# Reading a Nanobody Interface, One Edit at a Time

Target, an antibiotic biosynthesis monooxygenase from Eubacteriales (possibly one domain of a longer protein): MITINVLLKVKAEKEQDYLAFLDDMVQKSRQDDGCLFYDHFRNVKHHNEYIIVENWADDESVEKHNQTTHLKTFLEKIPAYLEEEIVLKISRS

Binder at the start, a nanobody: DVQLQASGGGSVQAGGSLRLSCVASQNKIFRYGDGWYRQVPGSQRERVALILFGYPQYAGSVEGRFTISRDNAKNSIYLQMNNLKPEDSAVYYCRASYDEYYWGQGTQVTVSS

In silico complex, binder last:
């Protein structure tokens, strides 16, 4: 199992558009083959900070997800919403 | 144990080019969030370029001049640095993101006027 945590710090003035954008990507990603968990959460103490929590069956499933249109669109558009680069935390079990 | 070896640094005149290489000791290490950072003494490491889930992303200061690439058959990532400026002088570190972050030992780039 592959766990991917994506940490995001969002520009306050773009947060409404960001949330709508993320909802679409999350709904599509949950349907990707080998997706065991995919959801988006907000930091209760730092309101512009978010995390995407992902669990995948294996590396092959992640690689298929990486080829999808919804992930490609996310990676193209997400920098415009962020104050800084995303942070990845990856673990294998 | 995963080890990264960075190479290709050196001294060059402003406007010149260098190509950095980073080779991993094991295959399949470069997958999700691999790239290059740089550091000048007294400052934090800053991101230069990443291949994020297969898609290149660049710091604004290097976009259009630097190109990151990955060759999984050679267990390597590269940074092609064109039109170098004195401000690009730093130690360049490669990073892999497999199950934790792995860092290379760094390679010095010095750009003179």

The site on the target combines one face of a helical region with the edge of a sheet. The helices supply oily V62, L71 and L75, polar N66 and Q67, and acidic D59 and E63. The strands add oily I2, I4, V6, V87, L88 and I90, plus basic K89 and R92. Loop residues E85 and I86 complete it.

The binder reaches this surface with its three variable loops, CDR1, CDR2 and CDR3, helped by framework residues Y37 and R47, which both meet the target's E85. Binder residues are counted straight along the chain, not by an antibody numbering scheme.

Every structure and every outcome below is a model's prediction; none has been measured in a laboratory. Each variant is built on the parent, meaning the best-predicted design so far. A variant predicted to be better becomes the new parent; otherwise the parent stays.

## 1. Variant F53A

Problem: F53 sits in the binder's CDR2, where its ring rests against the target's I4, N66, L75 and L88. The edit F53A trims the side chain to a single methyl group. How does the complex respond?

Solution: The variant is predicted to diminish binding, so the parent stays. A53 still meets N66 but no longer reaches I4, L75 or L88. Alanine is probably too small to cover this oily patch.

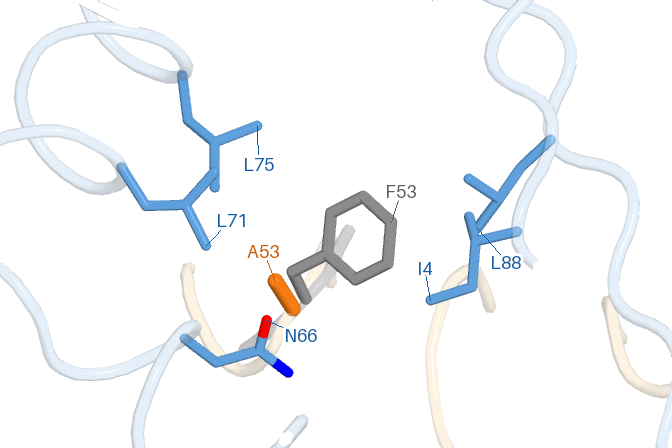
Close-up of F53A, with the old side chain gray, the new one orange and target residues I4, N66, L71, L75 and L88 blue. Throughout, dashed lines are the polar contacts of just the one model drawn; the text goes by what most predictions agree on, which may be fewer bonds.

## 2. Variant S97T, Y101L

Problem: Both edits fall in CDR3. S97 only grazes the target's L88 and I90, while the side chain of Y101 hydrogen-bonds to the backbone of L88. S97T adds a methyl group; Y101L replaces a phenol with an oily chain. What do they do together?

Solution: The modelled interface deteriorates, and the parent is kept. T97 now leans on I90, but L101 has no lasting contact with the target. Elsewhere, Y37 loses its hydrogen bond to E85 and Q57 its bond to the backbone of L75. A likely factor is that leucine's side chain cannot hydrogen-bond, though the pair does not separate the two effects.

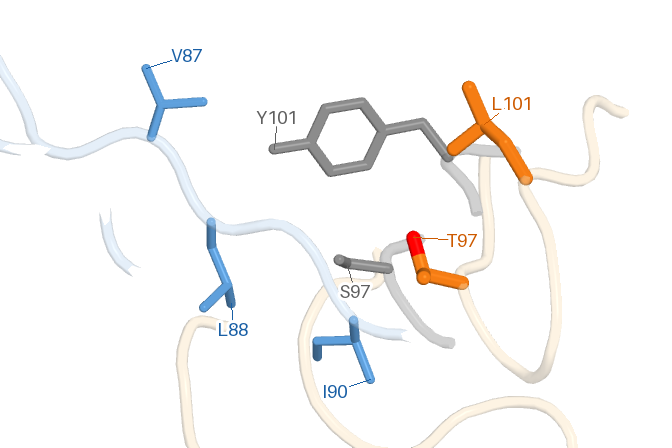
Close-up of S97T and Y101L beside target residues V87, L88 and I90.

## 3. Variant L50I, L52P

Problem: Two CDR2 leucines change. L50 has no lasting contact with the target, whereas L52 nestles against L75, I86 and L88. L50I reshapes one oily side chain, and L52P puts a proline in place of the other. Does the loop still serve?

Solution: This variant is predicted to destabilize the complex severely; the parent is unchanged. The model settles on no reliable binding pose, so there are no new contacts to interpret. Proline's shorter side chain may cover the oily patch less well, but the blame cannot be divided between the edits.

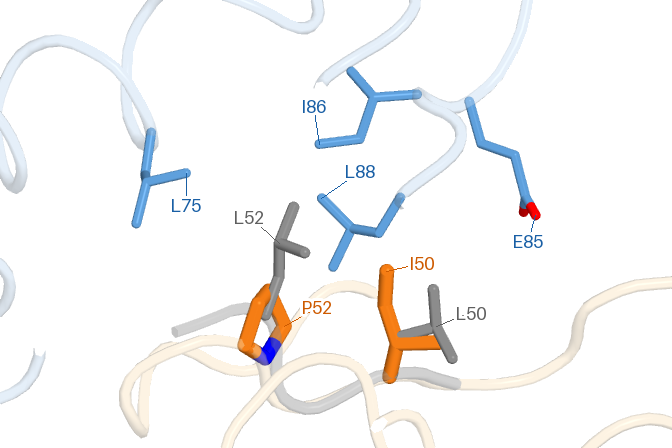
Close-up of L52P and L50I, laid onto the earlier design's pose, with target residues L75, E85, I86 and L88.

## 4. Variant Y32Q, L52G

Problem: Y32, in CDR1, hydrogen-bonds to the target's D59 and lies against V62 and I90. L52, in CDR2, covers L75, I86 and L88. Y32Q swaps an aromatic ring for an amide, and L52G removes a side chain altogether. What follows?

Solution: Predicted binding falls sharply, and the parent remains. Again the model finds no pose it trusts. Both edits strip away oily surface, which plausibly matters here, but this variant cannot say which loss weighs more.

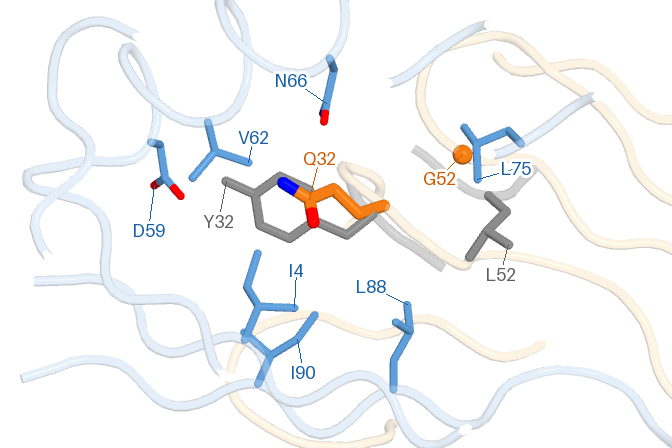
Close-up of Y32Q and L52G, laid onto the earlier design's pose, with target residues I4, D59, V62, N66, L75, L88 and I90.

## 5. Variant Y32F, E100Y

Problem: Y32 is edited again, this time to phenylalanine, which keeps the ring but drops the hydroxyl. The parent's Y32 bonds to the target's D59 and touches V62 and I90. The second edit, E100Y, changes a CDR3 residue with no lasting target contact. Is the ring enough?

Solution: The variant is predicted to diminish binding, leaving the parent in place. F32 rests on I4 and I90, without the earlier contacts to D59 and V62. Y100 is as detached from the target as E100 was. Phenylalanine has no polar group to offer acidic D59, a probable part of the cost, although E100Y is not ruled out.

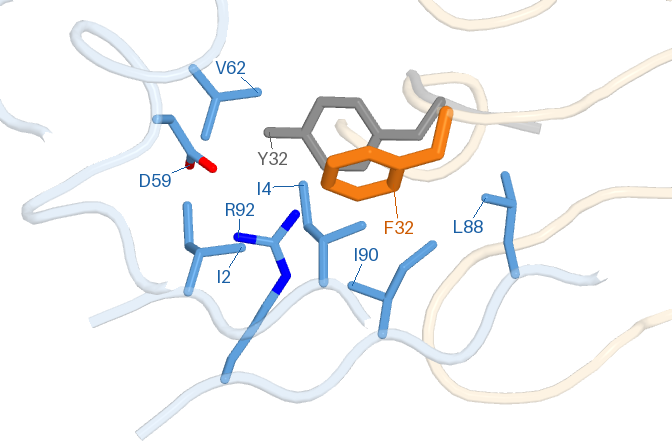
Close-up of Y32F with target residues I2, I4, D59, V62, L88, I90 and R92.

## 6. Variant F53G, Y55N

Problem: Two CDR2 aromatics change together. F53 covers the target's I4, N66, L75 and L88. Y55 hydrogen-bonds through its side chain to the backbone of N66 and lies along K72 and L75. F53G leaves no side chain, and Y55N leaves a small polar one. How does the interface fare?

Solution: The complex is predicted to be strongly destabilized, and the parent stands. No dependable pose emerges. Losing two rings at once probably exposes much of the oily patch, but the share due to each edit is unknown.

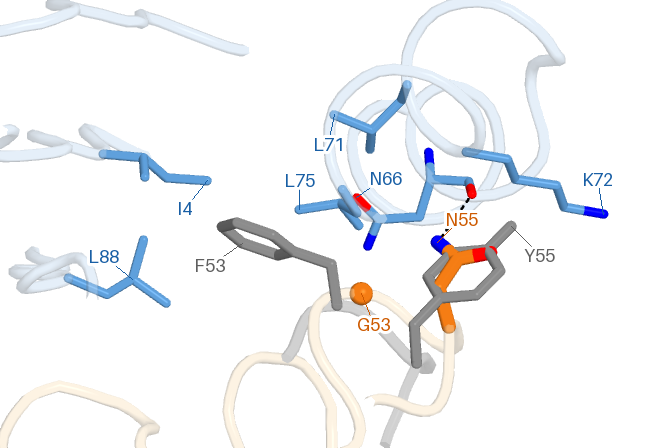
Close-up of Y55N and F53G with target residues I4, N66, L71, K72, L75 and L88.

## 7. Variant Q57I

Problem: Q57 lies towards the end of CDR2, and its side chain hydrogen-bonds to the backbone of the target's L75. Q57I exchanges the amide for a branched, oily side chain. Which suits this spot?

Solution: The modelled interface deteriorates, so Q57 is retained. I57 keeps no lasting contact with the target. The simplest inference is that isoleucine cannot replace the hydrogen bond made by glutamine's side chain.

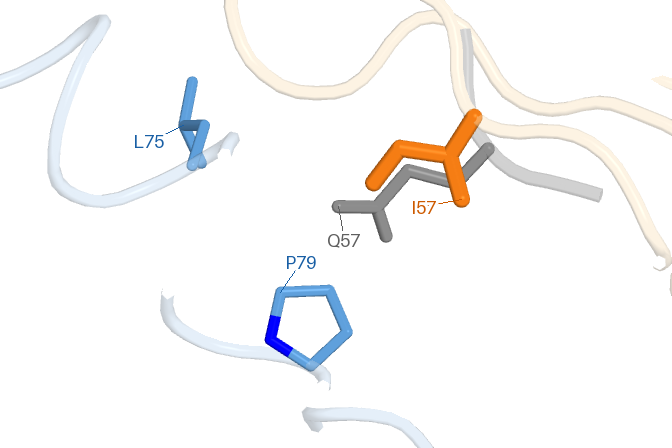
Close-up of Q57I with target residues L75 and P79.

## 8. Variant Y101R

Problem: Y101 in CDR3 uses its side chain to hydrogen-bond to the backbone of the target's L88. Y101R replaces the aromatic ring with a long, positively charged chain that can also hydrogen-bond. Can it take over?

Solution: Predicted binding drops heavily, and the parent keeps its tyrosine. The model offers no trustworthy pose, so any replacement contact is unknown. A flexible charge may simply be a poor stand-in for an aromatic ring beside oily L88.

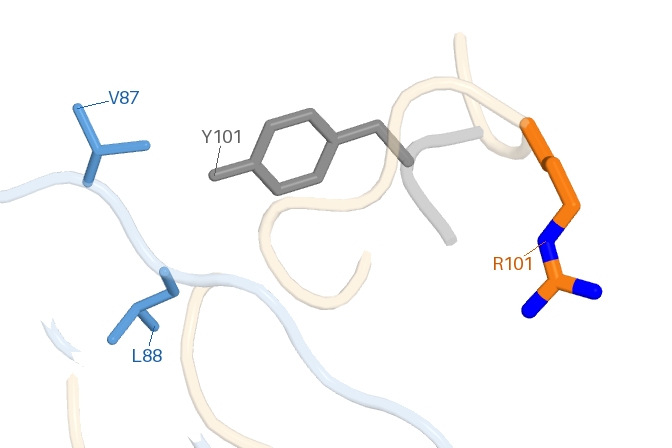
Close-up of Y101R, laid onto the earlier design's pose, with target residues V87 and L88.

## 9. Variant D99N

Problem: D99, also in CDR3, only brushes the target's I90. D99N removes the negative charge while keeping the side chain nearly the same size. Does the charge matter?

Solution: The variant is predicted to leave binding essentially unchanged, and the parent is not replaced. N99 brushes I90 just as D99 did. With so little contact at stake, the charge probably contributes little here.

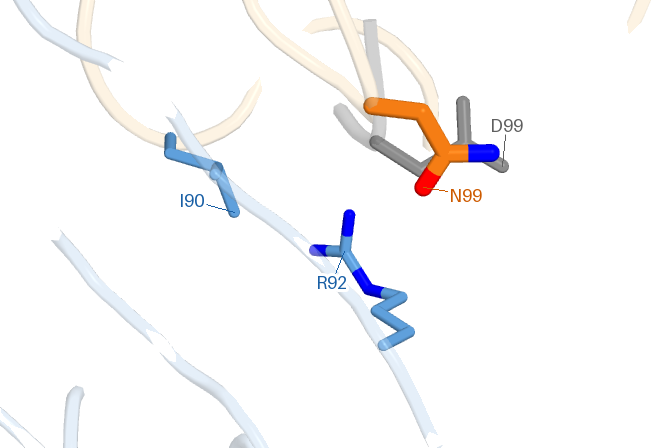
Close-up of D99N with target residues I90 and R92.

## 10. Variant Y98L

Problem: Y98 in CDR3 lays its ring against the target's R92. Y98L substitutes a smaller, purely oily side chain. What becomes of this edge of the interface?

Solution: The variant is predicted to boost binding. It becomes the new parent, and L98 is carried forward. The backbone of L98 now hydrogen-bonds with the backbone of I90. In CDR1, K28 gains a salt bridge with D59, though it also lies near the like-charged R92. R31 no longer touches D59, and Y32 trades its contacts with D59 and V62 for one with I2. Perhaps the smaller side chain lets CDR3 sit better along the strand.

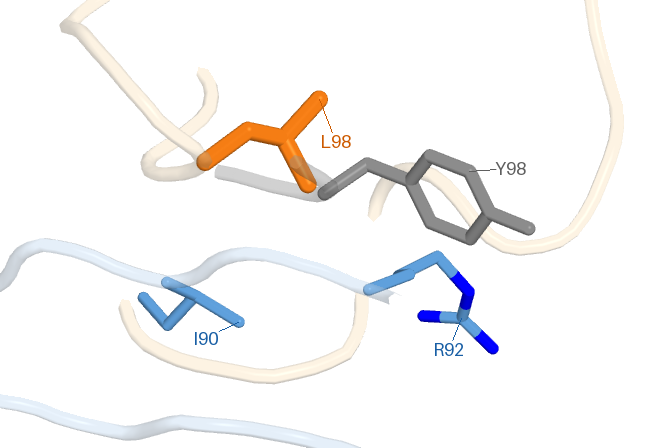
Close-up of Y98L with target residues I90 and R92.

## 11. Variant Q57L

Problem: In the new parent, Q57 merely skims the target's L75, without the hydrogen bond seen earlier. Q57L makes the side chain oily. Does position 57 respond as it did to isoleucine?

Solution: Predicted binding stays about level, and the parent keeps Q57. L57 also skims L75. Around it, Y55 gives up its contacts with N66 and K72 and touches E76, F53 leaves N66, and R95 forms a salt bridge with E85. With no hydrogen bond left to lose at 57, the edit itself probably costs little.

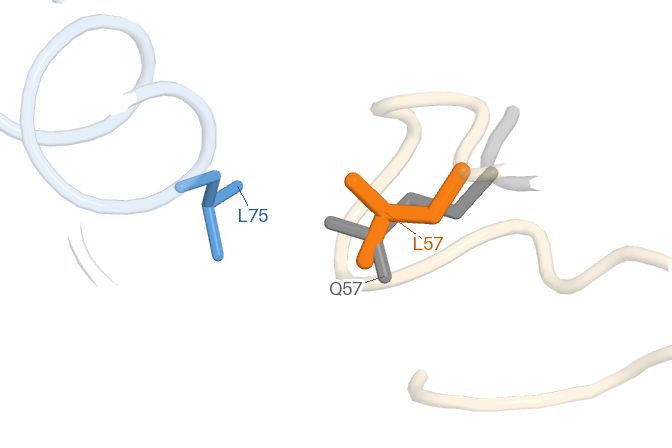
Close-up of Q57L with target residue L75.

## 12. Variant K28G, Y101P

Problem: K28 in CDR1 forms a salt bridge with the target's D59 while lying close to R92. Y101 in CDR3 hydrogen-bonds to the backbone of L88. K28G removes a charged side chain, and Y101P replaces the phenol with a compact ring. How much do these contacts matter?

Solution: The variant is predicted to destabilize the complex badly; the parent holds. No pose can be relied on. Neither new residue can supply the side-chain interaction it replaces, a reasonable partial explanation, but the two losses remain entangled.

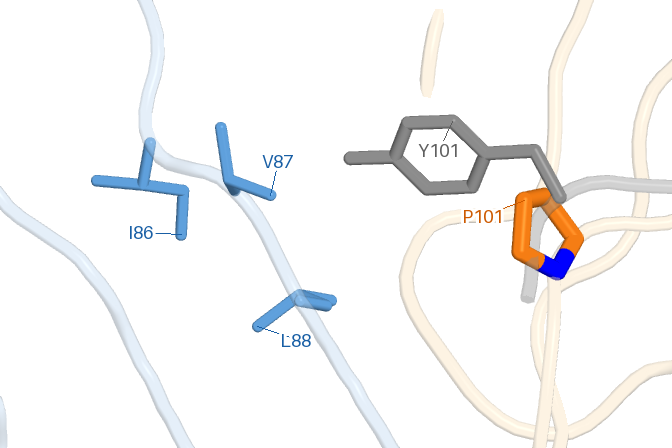
Close-up of Y101P, laid onto the earlier design's pose, with target residues I86, V87 and L88.

## 13. Variant R31S

Problem: In this parent, R31 of CDR1 has lost its earlier contacts with acidic residues and lies near the target's R92, positive beside positive. R31S puts in a small, neutral side chain. Is the arginine missed?

Solution: The modelled interface improves, and S31 joins L98 in the new parent. S31 rests on I90. Y32 recovers its hydrogen bond to D59 and its contact with V62, while leaving I2, I4 and R92; Y55 now reaches L71. Relief from the repulsion between R31 and R92 is the likeliest reason.

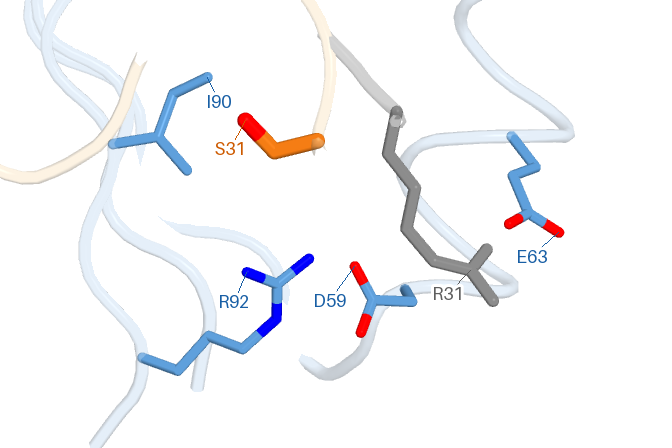
Close-up of R31S with target residues D59, E63, I90 and R92.

## 14. Variant Y32W, S97A

Problem: Y32 hydrogen-bonds to the target's D59 and lies on V62 and I90. S97, in CDR3, now hydrogen-bonds through its side chain to the backbone of L88. Y32W installs a larger aromatic that keeps a polar NH; S97A removes a hydroxyl. What is the balance?

Solution: The variant is predicted to stabilize the complex, so W32 and A97 enter the parent alongside S31 and L98. W32 spreads over I2, D59, V62 and I90 and hydrogen-bonds to E63. A97 just grazes L88 and I90, while Y101 gains contact with L88. Tryptophan's larger surface probably helps, but S97A arrives with it and its own effect is untested.

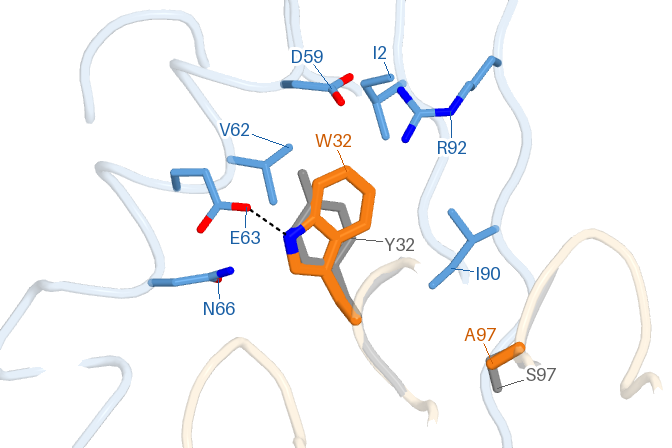
Close-up of Y32W and S97A with target residues I2, D59, V62, E63, N66, I90 and R92.

## 15. Variant D99E

Problem: The backbone of D99 now hydrogen-bonds with the backbone of the target's I90. D99E lengthens the side chain and keeps its charge. Does the extra reach count?

Solution: No real change in binding is predicted, and D99 stays in the parent. E99 keeps the backbone bond and adds a contact with S91. Since the main interaction here does not involve the side chain, a modest effect is unsurprising.

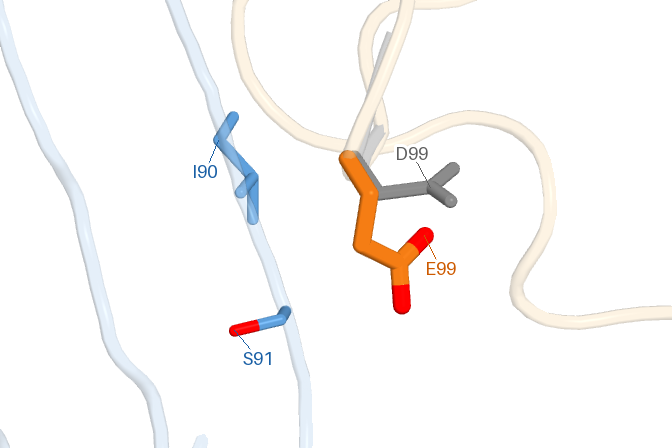
Close-up of D99E with target residues I90 and S91.

## 16. Variant S31R, L50Q

Problem: S31 lightly touches the target's I90, and L50 in CDR2 lightly touches E85. S31R restores the starting arginine in CDR1, now beside W32; L50Q exchanges an oily side chain for a polar one. Does the new setting change the answer at 31?

Solution: The variant is predicted to diminish binding, and the parent keeps S31 and L50. R31 forms a salt bridge with D59 but again sits near R92, and K28 loses its own salt bridge with D59. Q50 touches E85 as faintly as before. Crowding positive charge near R92 is a plausible cost, with L50Q an unresolved contributor.

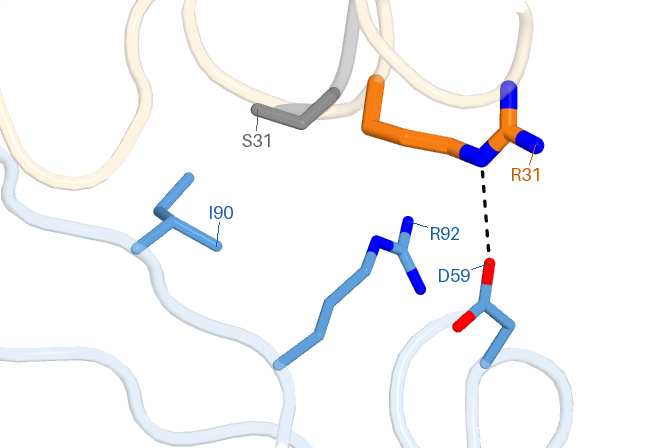
Close-up of S31R with target residues D59, I90 and R92.

## 17. Variant F53Y

Problem: F53 now lies against the target's L71, L75 and L88. F53Y keeps the ring and adds a hydroxyl. Does this oily pocket accept a polar group?

Solution: The modelled interface deteriorates, so F53 remains in the parent. Y53 touches N66, L71 and L75 but gives up L88, and Y101 loses its contact with L88 too. The added polarity probably fits poorly among these leucines.

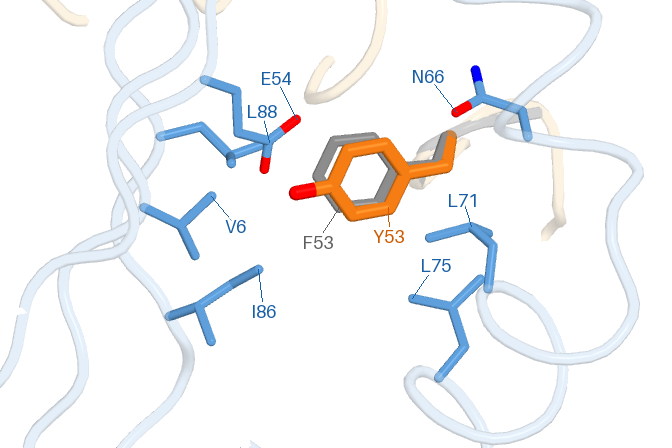
Close-up of F53Y with target residues V6, E54, N66, L71, L75, I86 and L88.

## 18. Variant W32Y, L52Y

Problem: W32 covers the target's I2, D59, V62 and I90 and hydrogen-bonds to E63. L52 rests on L75 and I86. W32Y returns CDR1 to its earlier tyrosine, and L52Y brings a larger, partly polar ring into CDR2. Do they compensate for each other?

Solution: Predicted binding falls steeply, and the parent is untouched. Y32 bonds to D59 and keeps V62 and I90, but loses I2 and E63. Y52 hydrogen-bonds to E85 and meets I86 and L88, but not L75. F53 picks up I4 as Y101 lets go of L88. These mixed contacts do not fully explain so large a drop, nor show which edit drives it.

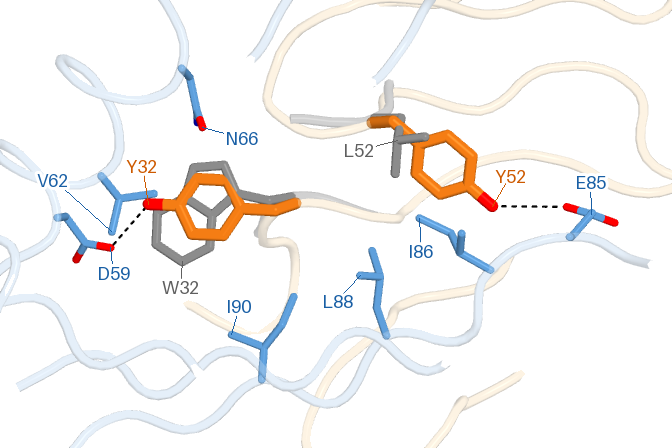
Close-up of W32Y and L52Y with target residues D59, V62, N66, E85, I86, L88 and I90.

## 19. Variant F53W, Y55F

Problem: F53 rests on the target's L71, L75 and L88. Y55 hydrogen-bonds to the backbone of N66 and also touches N66 and L75. F53W enlarges one ring, and Y55F strips the hydroxyl from the other. Can CDR2 absorb both?

Solution: The complex is predicted to be strongly destabilized, and the parent stands. The binder shifts on the target: W53 meets V6, I86 and L88, and F55 meets D59 and V62. K28 loses its salt bridge with D59, L52 leaves I86, and Y101 leaves L88. Tryptophan's bulk and the missing hydroxyl are both plausible causes, and they cannot be separated.

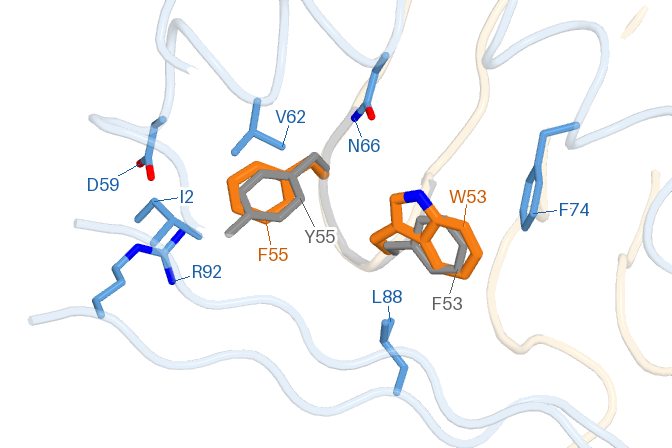
Close-up of F53W and Y55F, with the old binder laid onto the new pose and target residues I2, D59, V62, N66, F74, L88 and R92.

## The design that stands

The best-predicted design carries R31S, Y32W, S97A and Y98L, and its predicted binding is far better than the starting design's.

Final binder: DVQLQASGGGSVQAGGSLRLSCVASQNKIFSWGDGWYRQVPGSQRERVALILFGYPQYAGSVEGRFTISRDNAKNSIYLQMNNLKPEDSAVYYCRAALDEYYWGQGTQVTVSS

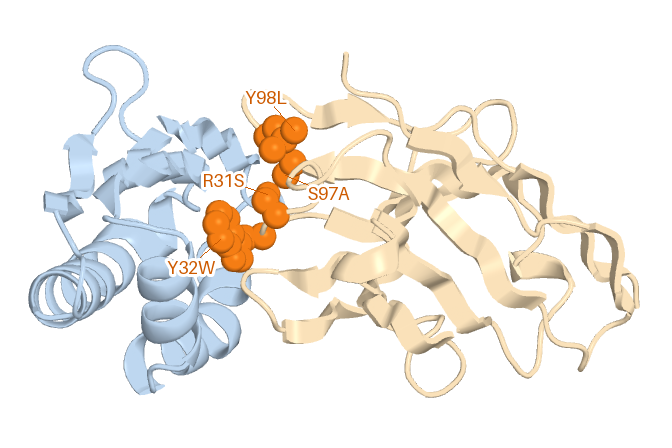
The whole final complex, target pale blue and binder pale orange, with the side chains that differ from the start as orange spheres.

## What this target wants from a binder

The predictions favor an oily, aromatic CDR2 against the target's L71, L75, I86 and L88. Position 53 wants phenylalanine: alanine and tyrosine each do worse alone, and glycine and tryptophan fail in pairs. Leucine at 52 and tyrosine at 55 look valuable too, though their replacements were only tried alongside other edits.

In CDR1, position 32 seems to want a large aromatic that also carries a polar group, able to cover I2, V62 and I90 while meeting D59 or E63. Tryptophan looks best, with the caveat that it arrived with S97A. K28 suits acidic D59, but its removal was tested only together with Y101P. At 31, small, neutral serine is favored over arginine, whose charge falls near R92.

In CDR3, leucine at 98 is favored over tyrosine. Tyrosine at 101 appears important beside L88: arginine alone fares far worse, and leucine and proline do poorly in pairs. Position 99 tolerates aspartate, asparagine or glutamate. Position 57 depends on context: isoleucine hurts when glutamine's hydrogen bond is present, while leucine is neutral once that bond is gone.

What the predictions advise against is shrinking F53, adding polarity to its pocket, or placing extra positive charge near R92.